The starting design was a 122-residue nanobody modelled against a gammaproteobacterial protein annotated as "Propeptide, PepSY and peptidase M4", possibly a single domain of it. All structures and binding outcomes described here came from computation, and none was measured.

Target sequence: MQAKKAMLTALFLGTATLTAGAYADDVGPDQAMKLVQEGKVKSFEELNKAALDQHPNARIEETELEKEFGGYVYKVELRDQDNVQWDVELNAANGEVIRNERDD

Starting nanobody, numbered sequentially along the chain: QVQLAESGGGLVQAGGSLRLSCAASGRTDSIYAMGWFRQAPGKERDFVAGIWLQNGNIYYADSVKGRFTITRDNYKNTLYLQMDSLKPEDTAVYYCKGAVSTGSGSGYYYVWGQGTLVTVSS

Folding the sequences together gives this model.
């Protein structure tokens, strides 16, 4: 447990947190850590960095891991310096950007 | 506007095989993921098998691993599901689903086929 706790702390930069979803396709925190440990998804540190690279100087407001087509999508809500919200979605297996849209 | 059309469903005895096809038409170069789902009577639609086209990663539900095989013919824009060692529990309407990118500013959308019925008798 200590190693998992320390690894989770080291994987998050800034204020981002993984939240448990209410939908059937949402991945809870315990399963999400298992997927990272098994190498099925990138670390959350890597995924958060990939999302933030899309919008420099933004901050992460919410993150979510969801199952799609048997794979995983990492969803990130960002807030930029102009108070604009962005929805960034990544293929969690490799960090590739699937969606990068302004959220009105 | 991508359209999906399934075919290949039918009645088969337990232990038998079927191959389902999902023909995609329209702007098919914009599809980034495709997969098969099934819905048994009175149940919700469940994931069966999927493929992510950007990296070729393939995924199966645990209940079908080792029995079902997903493949794709890029020239025909057709997704296949080879179903071997069929069980009565595999009886369902099988649906093809696609995730389609519309490019910048519009995001993406999902498209479903009409479904094809597979009945596995004992």
């Amino acid at each position: 447990m200590q190693a998992k706790k320390a690894m989770l702390t080291a994987l998050f930069l800034g204020t981002a947190t993984l939240t448990a979803g209410a939908y059937a396709d949402d991945v809870g925190p315990d399963q999400a850590m298992k997927l990272v440990q098994e190498g099925k998804v990138k670390s959350f540190e890597e995924l958060n960095k990939a999302a933030l690279d899309q919008h420099p100087n933004a901050r992460i407001e919410e993150t979510e891991l969801e199952k799609e087509f048997g794979g995983y999508v990492y969803k990130v809500e960002l807030r930029d310096q102009d108070n604009v919200q962005w929805d960034v979605e990544l293929n969690a297996a490799n960090g590739e950007v699937i969606r990068n849209e302004r959220d009105d | 506007q991508v359209q999906l059309a399934e075919s290949g469903g039918g009645l088969v005895q337990a232990g038998g095989s079927l191959r389902l096809s999902c023909a995609a038409s329209g702007r098919t170069d914009s599809i980034y993921a495709m997969g098969w789902f099934r819905q048994a009577p009175g149940k919700e639609r469940d994931f069966v098998a999927g493929i992510w086209l950007q990296n070729g990663n393939i995924y199966y539900a645990d209940s079908v691993k080792g029995r079902f095989t997903i493949t794709r013919d890029n020239y025909k824009n057709t997704l296949y599901l080879q179903m071997d060692s069929l069980k009565p529990e595999d009886t369902a309407v099988y649906y093809c689903k696609g995730a389609v990118s519309t490019g910048s500013g519009s995001g993406y959308y999902y498209v479903w086929g009409q479904g094809t019925l597979v009945t596995v008798s004992s």

The nanobody sat over a target loop containing F69 and G70. It surrounded F69 with A33 of CDR1, framework residues F37 and F47, W52 of CDR2, and K97, A99 and Y110 of CDR3. Its Y32 and W52 touched the target's I98, while Y59 lay over the target's G70 and G71. Hydrogen bonds ran from W52 and Y110 to the target's E68, and from the G107 backbone to the target's E101. Every mutation below was made in the nanobody and judged against the working design, the best one found up to that point.

## Variant 1: Y59F

Y59F, in CDR2, was predicted to leave binding about the same. The pose shifted, but phenylalanine covered the target's G70 and G71 as tyrosine had, suggesting that the hydroxyl added little at this stage. The starting design remained the working design.

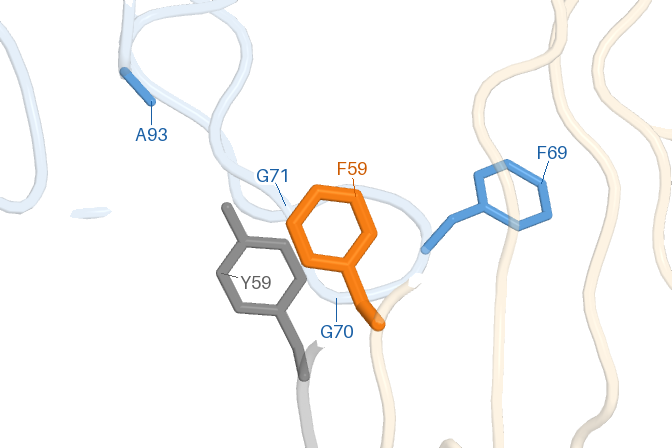
Y59F beside the target's G70 and G71, with the old side chain in gray, the new one in orange and target residues in blue. Throughout, dashed lines are the polar contacts of just the one model drawn; the text counts only contacts that most of the models share.

## Variant 2: G35A, Y108W and Y110F

Combining G35A in CDR1 with Y108W and Y110F in CDR3 was predicted to diminish binding greatly. G35 had grazed the target's F69, Y108 had rested on its E89 and R99, and Y110 had hydrogen-bonded to its E68. No reliable pose emerged, so added bulk and the missing hydroxyl were both possible causes. None of the three was kept.

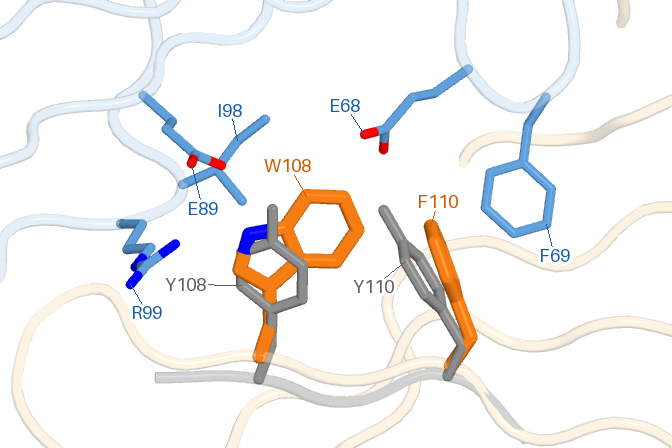
Y108W and Y110F laid onto the earlier pose, near the target's E68, F69, E89 and R99.

## Variant 3: Y32K

With Y32K in CDR1, the nanobody was predicted to bind more weakly. Tyrosine had lain against the target's I98, and the lysine variant could not be placed with confidence. A flexible, charged side chain was probably a poor substitute for a ring on this hydrophobic spot, and Y32 stayed.

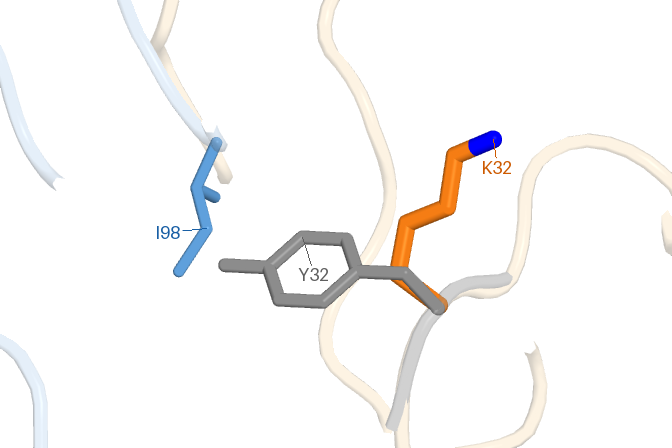
Y32K laid onto the earlier pose, beside the target's I98.

## Variant 4: W52F

W52F, in CDR2, made no appreciable difference to predicted binding. Phenylalanine still touched the target's E68, F69, V73 and I98 but could not donate tryptophan's hydrogen bond to the E68 backbone. In the shifted pose, the nanobody's Y59 bonded to the target's N91, perhaps compensating. The mutation was not adopted.

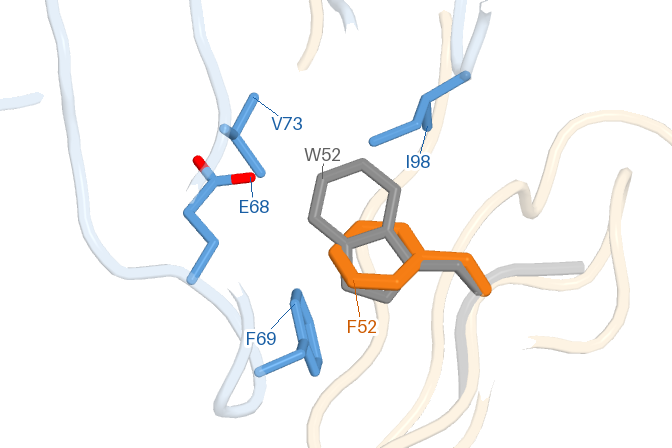
W52F with the target's E68, F69, V73 and I98, the old binder laid onto the new pose.

## Variant 5: M34W

M34W, in CDR1, was predicted to boost binding. Old and new residues alike only brushed the target's F69, so direct contact did not explain the gain. The pose moved and the nanobody's Q54 reached the target's E96, which may reflect an indirect effect on how the loops sat. This variant became the working design.

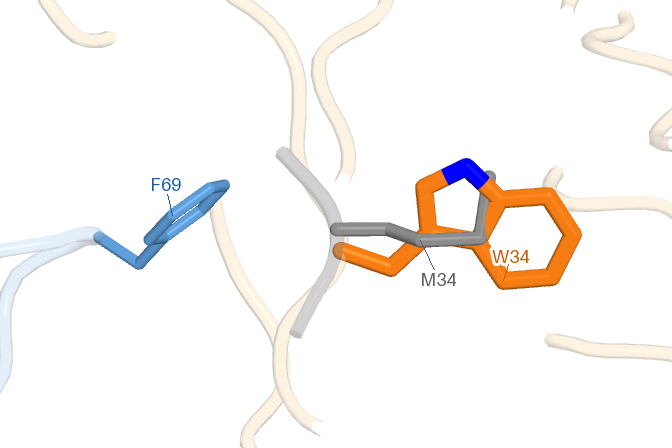
M34W near the target's F69.

## Variant 6: Y59H

The Y59H variant was predicted to bind more weakly. Histidine stayed over the target's G70 and G71 and added a hydrogen bond to the G70 backbone. However, the nanobody's W52, Q54 and Y110 lost touch with the target's N91, E96 and F69, respectively. The smaller, more polar ring may have supported the interface less well than tyrosine or phenylalanine, and Y59 was retained.

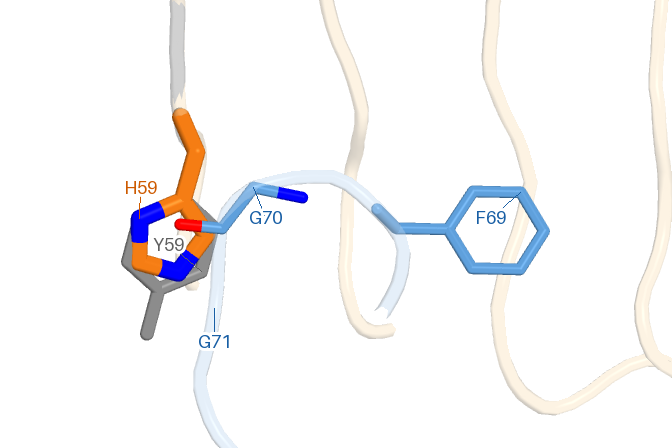
Y59H with the target's F69, G70 and G71, the old binder laid onto the new pose.

## Variant 7: A33D

A33D, in CDR1, was predicted to diminish binding severely. Alanine had helped enclose the target's F69, whereas the aspartate variant had no dependable pose. Burying a carboxylate against a phenyl ring, close to the target's acidic E68, would probably be costly. The mutation was discarded.

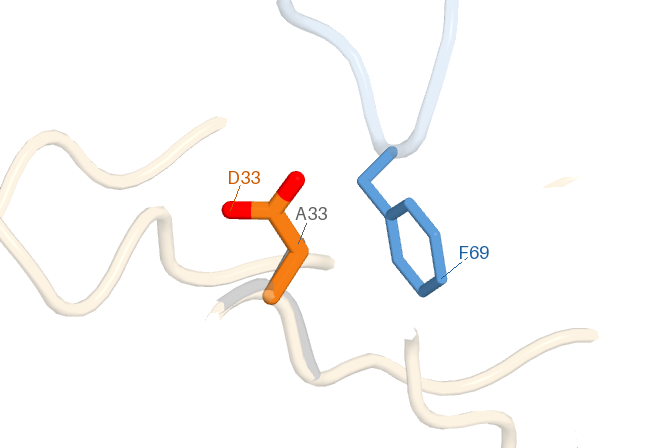
A33D laid onto the earlier pose, next to the target's F69.

## Variant 8: Y110V

Weaker binding was predicted for Y110V. Tyrosine had both touched the target's F69 and hydrogen-bonded to its E68, while valine made no lasting contact and was presumably too short to reach. The nanobody's Y108 also lost a hydrogen bond to the target's E89. The working design kept Y110.

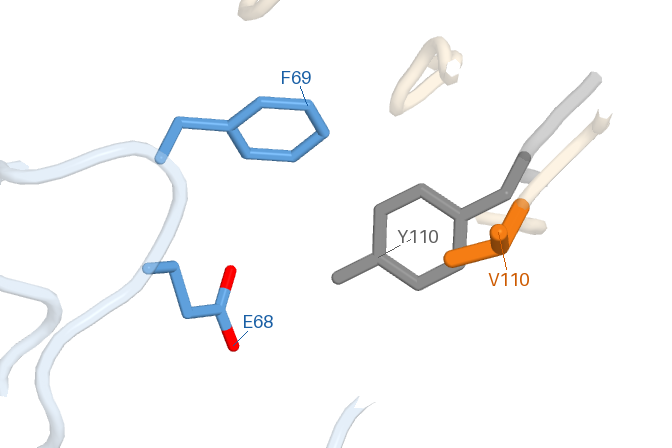
Y110V near the target's E68 and F69.

## Variant 9: W52Y, Y59N and Y108W

Together, W52Y, Y59N and Y108W were predicted to diminish binding. In an altered pose, Y52 kept the bond to the target's E68 backbone but no longer touched G71 or N91. N59 bonded to the target's F69 backbone, and W108 left the target's E89, I98 and R99 for K75. New bonds from CDR3 to the target's E101 and D103 apparently did not cover the losses. No single mutation could be blamed, and the set was dropped.

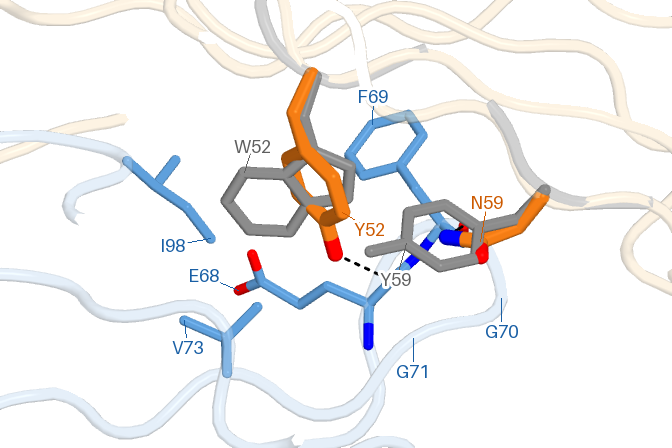
W52Y and Y59N with the target's E68 to G71, V73 and I98, the old binder laid onto the new pose.

## Variant 10: A33L, G50S and G107D

With A33L, G50S and G107D, one in each CDR, the nanobody was predicted to bind much more tightly. Leucine offered the target's F69 a larger hydrophobic surface, and serine hydrogen-bonded to the F69 backbone where glycine had hardly made contact. D107 gave up the backbone bond to the target's E101, touched its K5 and came near the like charge of its D103.

The pose also changed: the nanobody's Y32 gained a hydrogen bond to the target's E89 and contact with R99, while W52 let go of the target's E68. A closer fit around F69 was a plausible explanation, though no mutation could be credited individually. All three joined the working design.

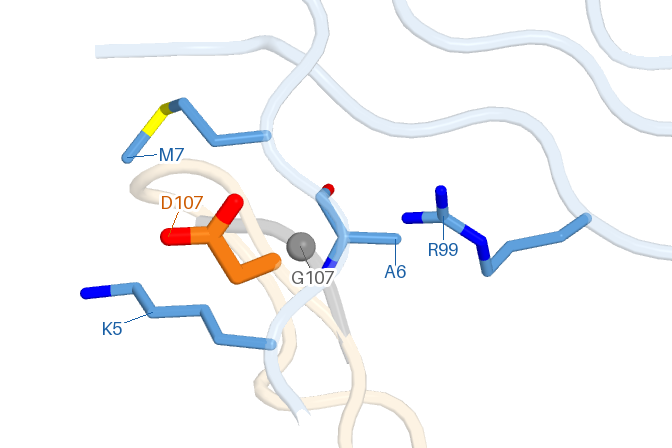
G107D with the target's K5, A6, M7 and R99, the old binder laid onto the new pose.

## Variant 11: G35R

G35R was predicted to make the nanobody bind far more weakly. Glycine had sat at the fringe of the target's F69, and with arginine the modelling found no convincing pose. There was probably no room for a long, charged side chain here, so G35 remained.

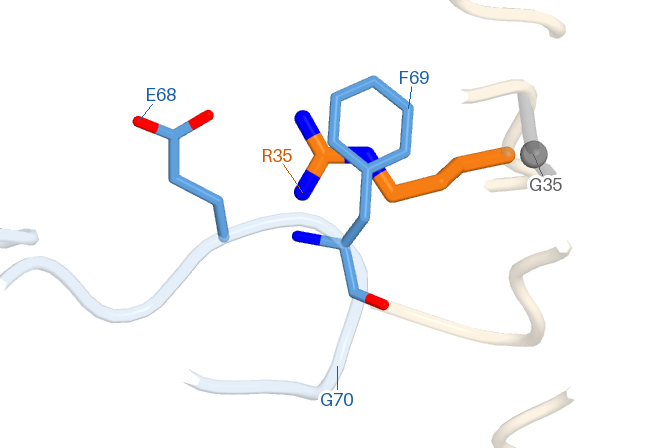
G35R laid onto the earlier pose, near the target's E68, F69 and G70.

## Variant 12: K97V

K97V, in CDR3, was predicted to diminish binding. Valine still touched the target's F69, but the nanobody's W52 no longer did, and new contacts with the target's Y23 and D103 brought no net benefit. Lysine's long hydrocarbon stem may have shaped the pocket better than a short, branched group. K97 was kept.

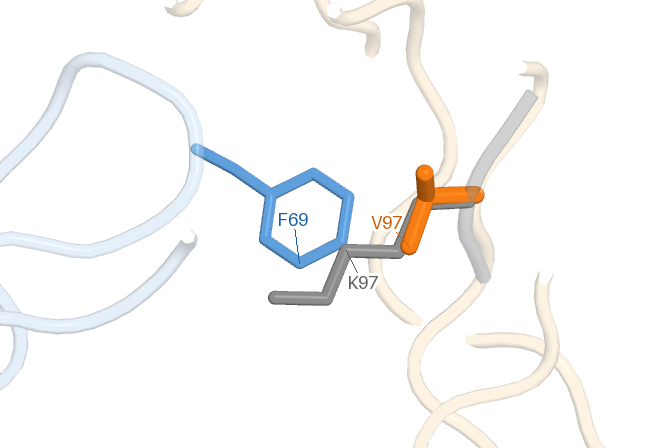
K97V beside the target's F69, the old binder laid onto the new pose.

## Variant 13: L33K, N55A and S101R

Much weaker binding was predicted for L33K, N55A and S101R, spread across the three CDRs. K33 stayed against the target's F69 and formed a salt bridge with E68. However, A55 largely withdrew from the target's E96, and R101 traded serine's hydrogen bond to the target's E101 for a place beside the positive R99. The nanobody's Y32 also lost the target's E89, I98 and R99. These losses seemed to outweigh the salt bridge, and the variant was set aside.

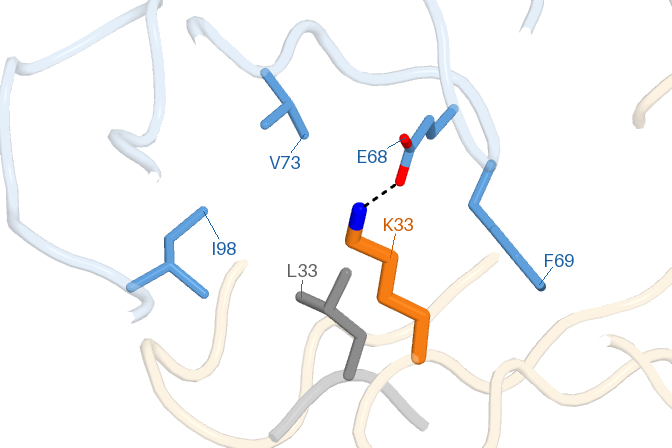
L33K with the target's E68, F69, V73 and I98.

## Variant 14: Y32N

Y32N was predicted to diminish binding sharply. Tyrosine had hydrogen-bonded to the target's E89 and lain against I98 and R99, but asparagine held none of these, and neighboring contacts fell away too. Taken with Y32K, this suggested that the position needed the reach and flat surface of the ring. Y32 again stayed.

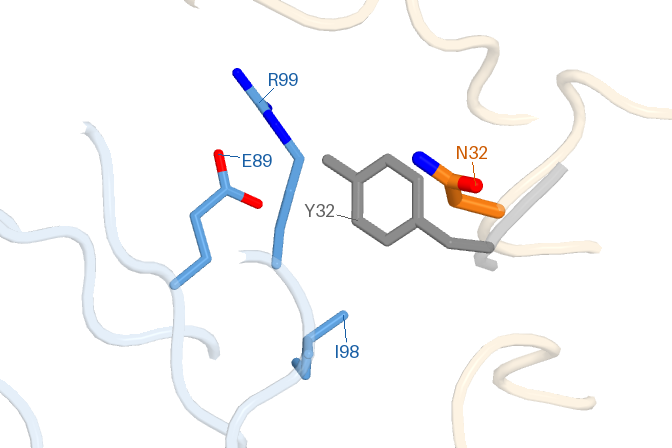
Y32N near the target's E89, I98 and R99.

## Variant 15: S50G, Y108R and Y110D

The combination of S50G, Y108R and Y110D left predicted binding roughly unchanged. G50 lost serine's bond to the target's F69 backbone, and D110 lost tyrosine's contacts with the target's K4, E68 and F69. Meanwhile, R108 formed salt bridges with the target's E68 and E89. Gains and losses may have cancelled, and the working design stood.

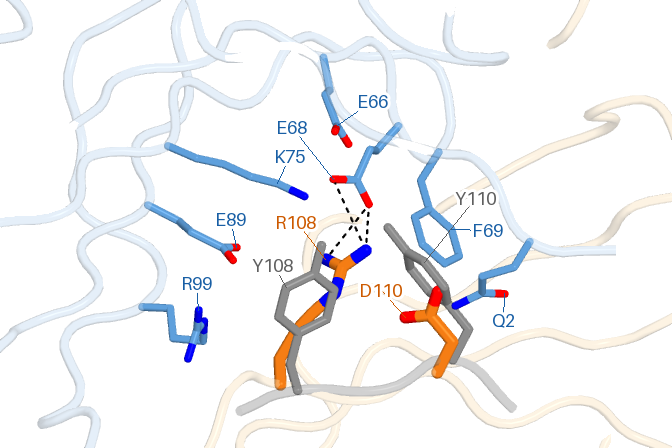
Y108R and Y110D with the target's E68, F69, K75, E89 and R99.

## Variant 16: Y108R

On its own, Y108R was predicted to boost binding. Arginine replaced tyrosine's hydrogen bond to the target's K75 with salt bridges to E68 and E89, while keeping contact with R99. Attraction to the glutamates apparently outweighed repulsion from the target's nearby K75 and R99. The result also implied that S50G and Y110D had together erased this benefit in the previous variant. Y108R was carried forward.

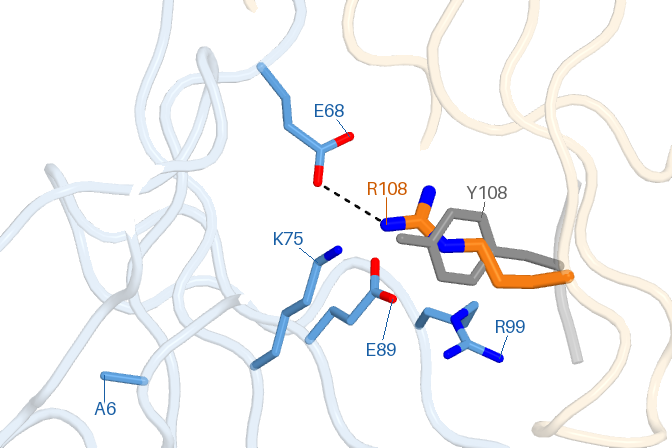
Y108R among the target's E68, K75, E89 and R99.

## Variant 17: W52Y

With W52Y, the nanobody was predicted to bind far more weakly. Tryptophan by now bonded to the target's F69 backbone and spanned F69, G71, Y72, V73, N91 and I98, of which tyrosine kept only V73 and I98. Phenylalanine had been tolerated in the starting design, so either the newer pose depended more on the large indole or tyrosine's hydroxyl fitted poorly. W52 was retained.

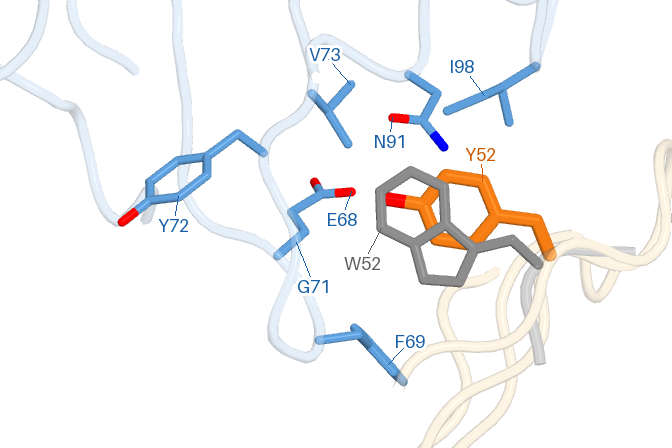
W52Y with the target's F69, G71, Y72, V73, N91 and I98.

## Variant 18: Y59G, K97V and G98L

Y59G, combined with K97V and G98L in CDR3, was predicted to diminish binding greatly. Y59 had covered the target's G70 and bonded to N91, while K97 and, marginally, G98 had touched the target's F69. No trustworthy pose was obtained. K97V had already been unfavorable alone, but the shares of the other two mutations were unknown. All were rejected.

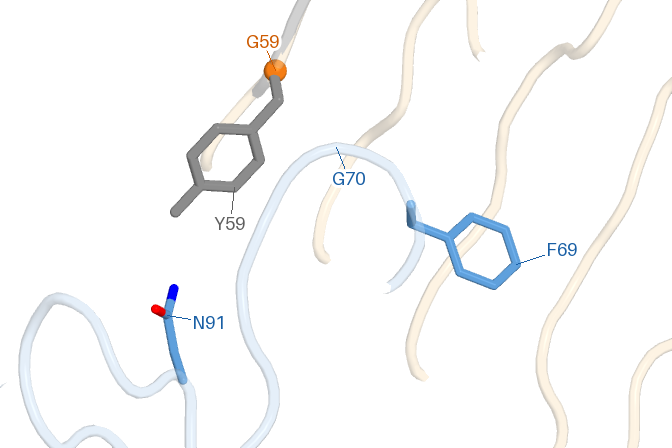
Y59G laid onto the earlier pose, near the target's F69, G70 and N91.

## Variant 19: S101R

S101R alone was predicted to make the nanobody bind much more weakly. Arginine touched the target's E101 but lost serine's hydrogen bond and formed no salt bridge. The nanobody's G103 also lost its backbone bond to that glutamate, and R108 left the target's R99. A small side chain probably let CDR3 lie close to this strand, so S101 stayed.

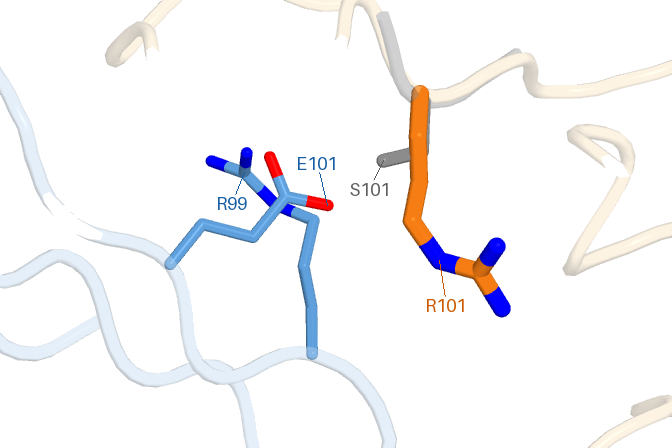
S101R with the target's R99 and E101, the old binder laid onto the new pose.

## The final design and what the target wants

Variant 16 was the best overall, carrying A33L, M34W, G50S, G107D and Y108R. It had a confidently modelled interface and was predicted to bind much more tightly than the starting design.

Final nanobody: QVQLAESGGGLVQAGGSLRLSCAASGRTDSIYLWGWFRQAPGKERDFVASIWLQNGNIYYADSVKGRFTITRDNYKNTLYLQMDSLKPEDTAVYYCKGAVSTGSGSDRYYVWGQGTLVTVSS

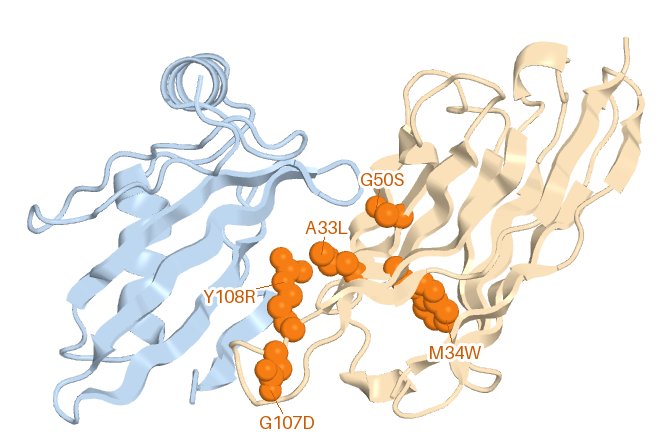
The final complex, with the target in pale blue, the nanobody in pale orange and side chains that differ from the start as orange spheres.

Above all, the predictions favored a snug, largely hydrophobic pocket for the target's F69, lined by the nanobody's L33, F37, F47, W52, A99, Y110 and the stem of K97. S50 and W52 added hydrogen bonds to the F69 backbone. L33 and S50 were supported only as part of a set with D107, which made no steady contact in the final model. W34 seemed to help indirectly.

Around that pocket, the predictions favored aromatic nanobody residues: Y32 against the target's E89, I98 and R99, W52 across its V73, N91 and I98, and tyrosine or phenylalanine at 59 over its G70. They also favored arginine at 108 between the target's E68 and E89, Y110 bonding to E68, and a small polar S101 against the target's E101.

The changes to avoid, by these predictions, were aspartate at 33, arginine at 35 or 101, histidine at 59, and smaller or non-aromatic replacements such as Y32K, Y32N, W52Y, K97V and Y110V. A new hydrogen bond or salt bridge was favored only when the surrounding contacts survived.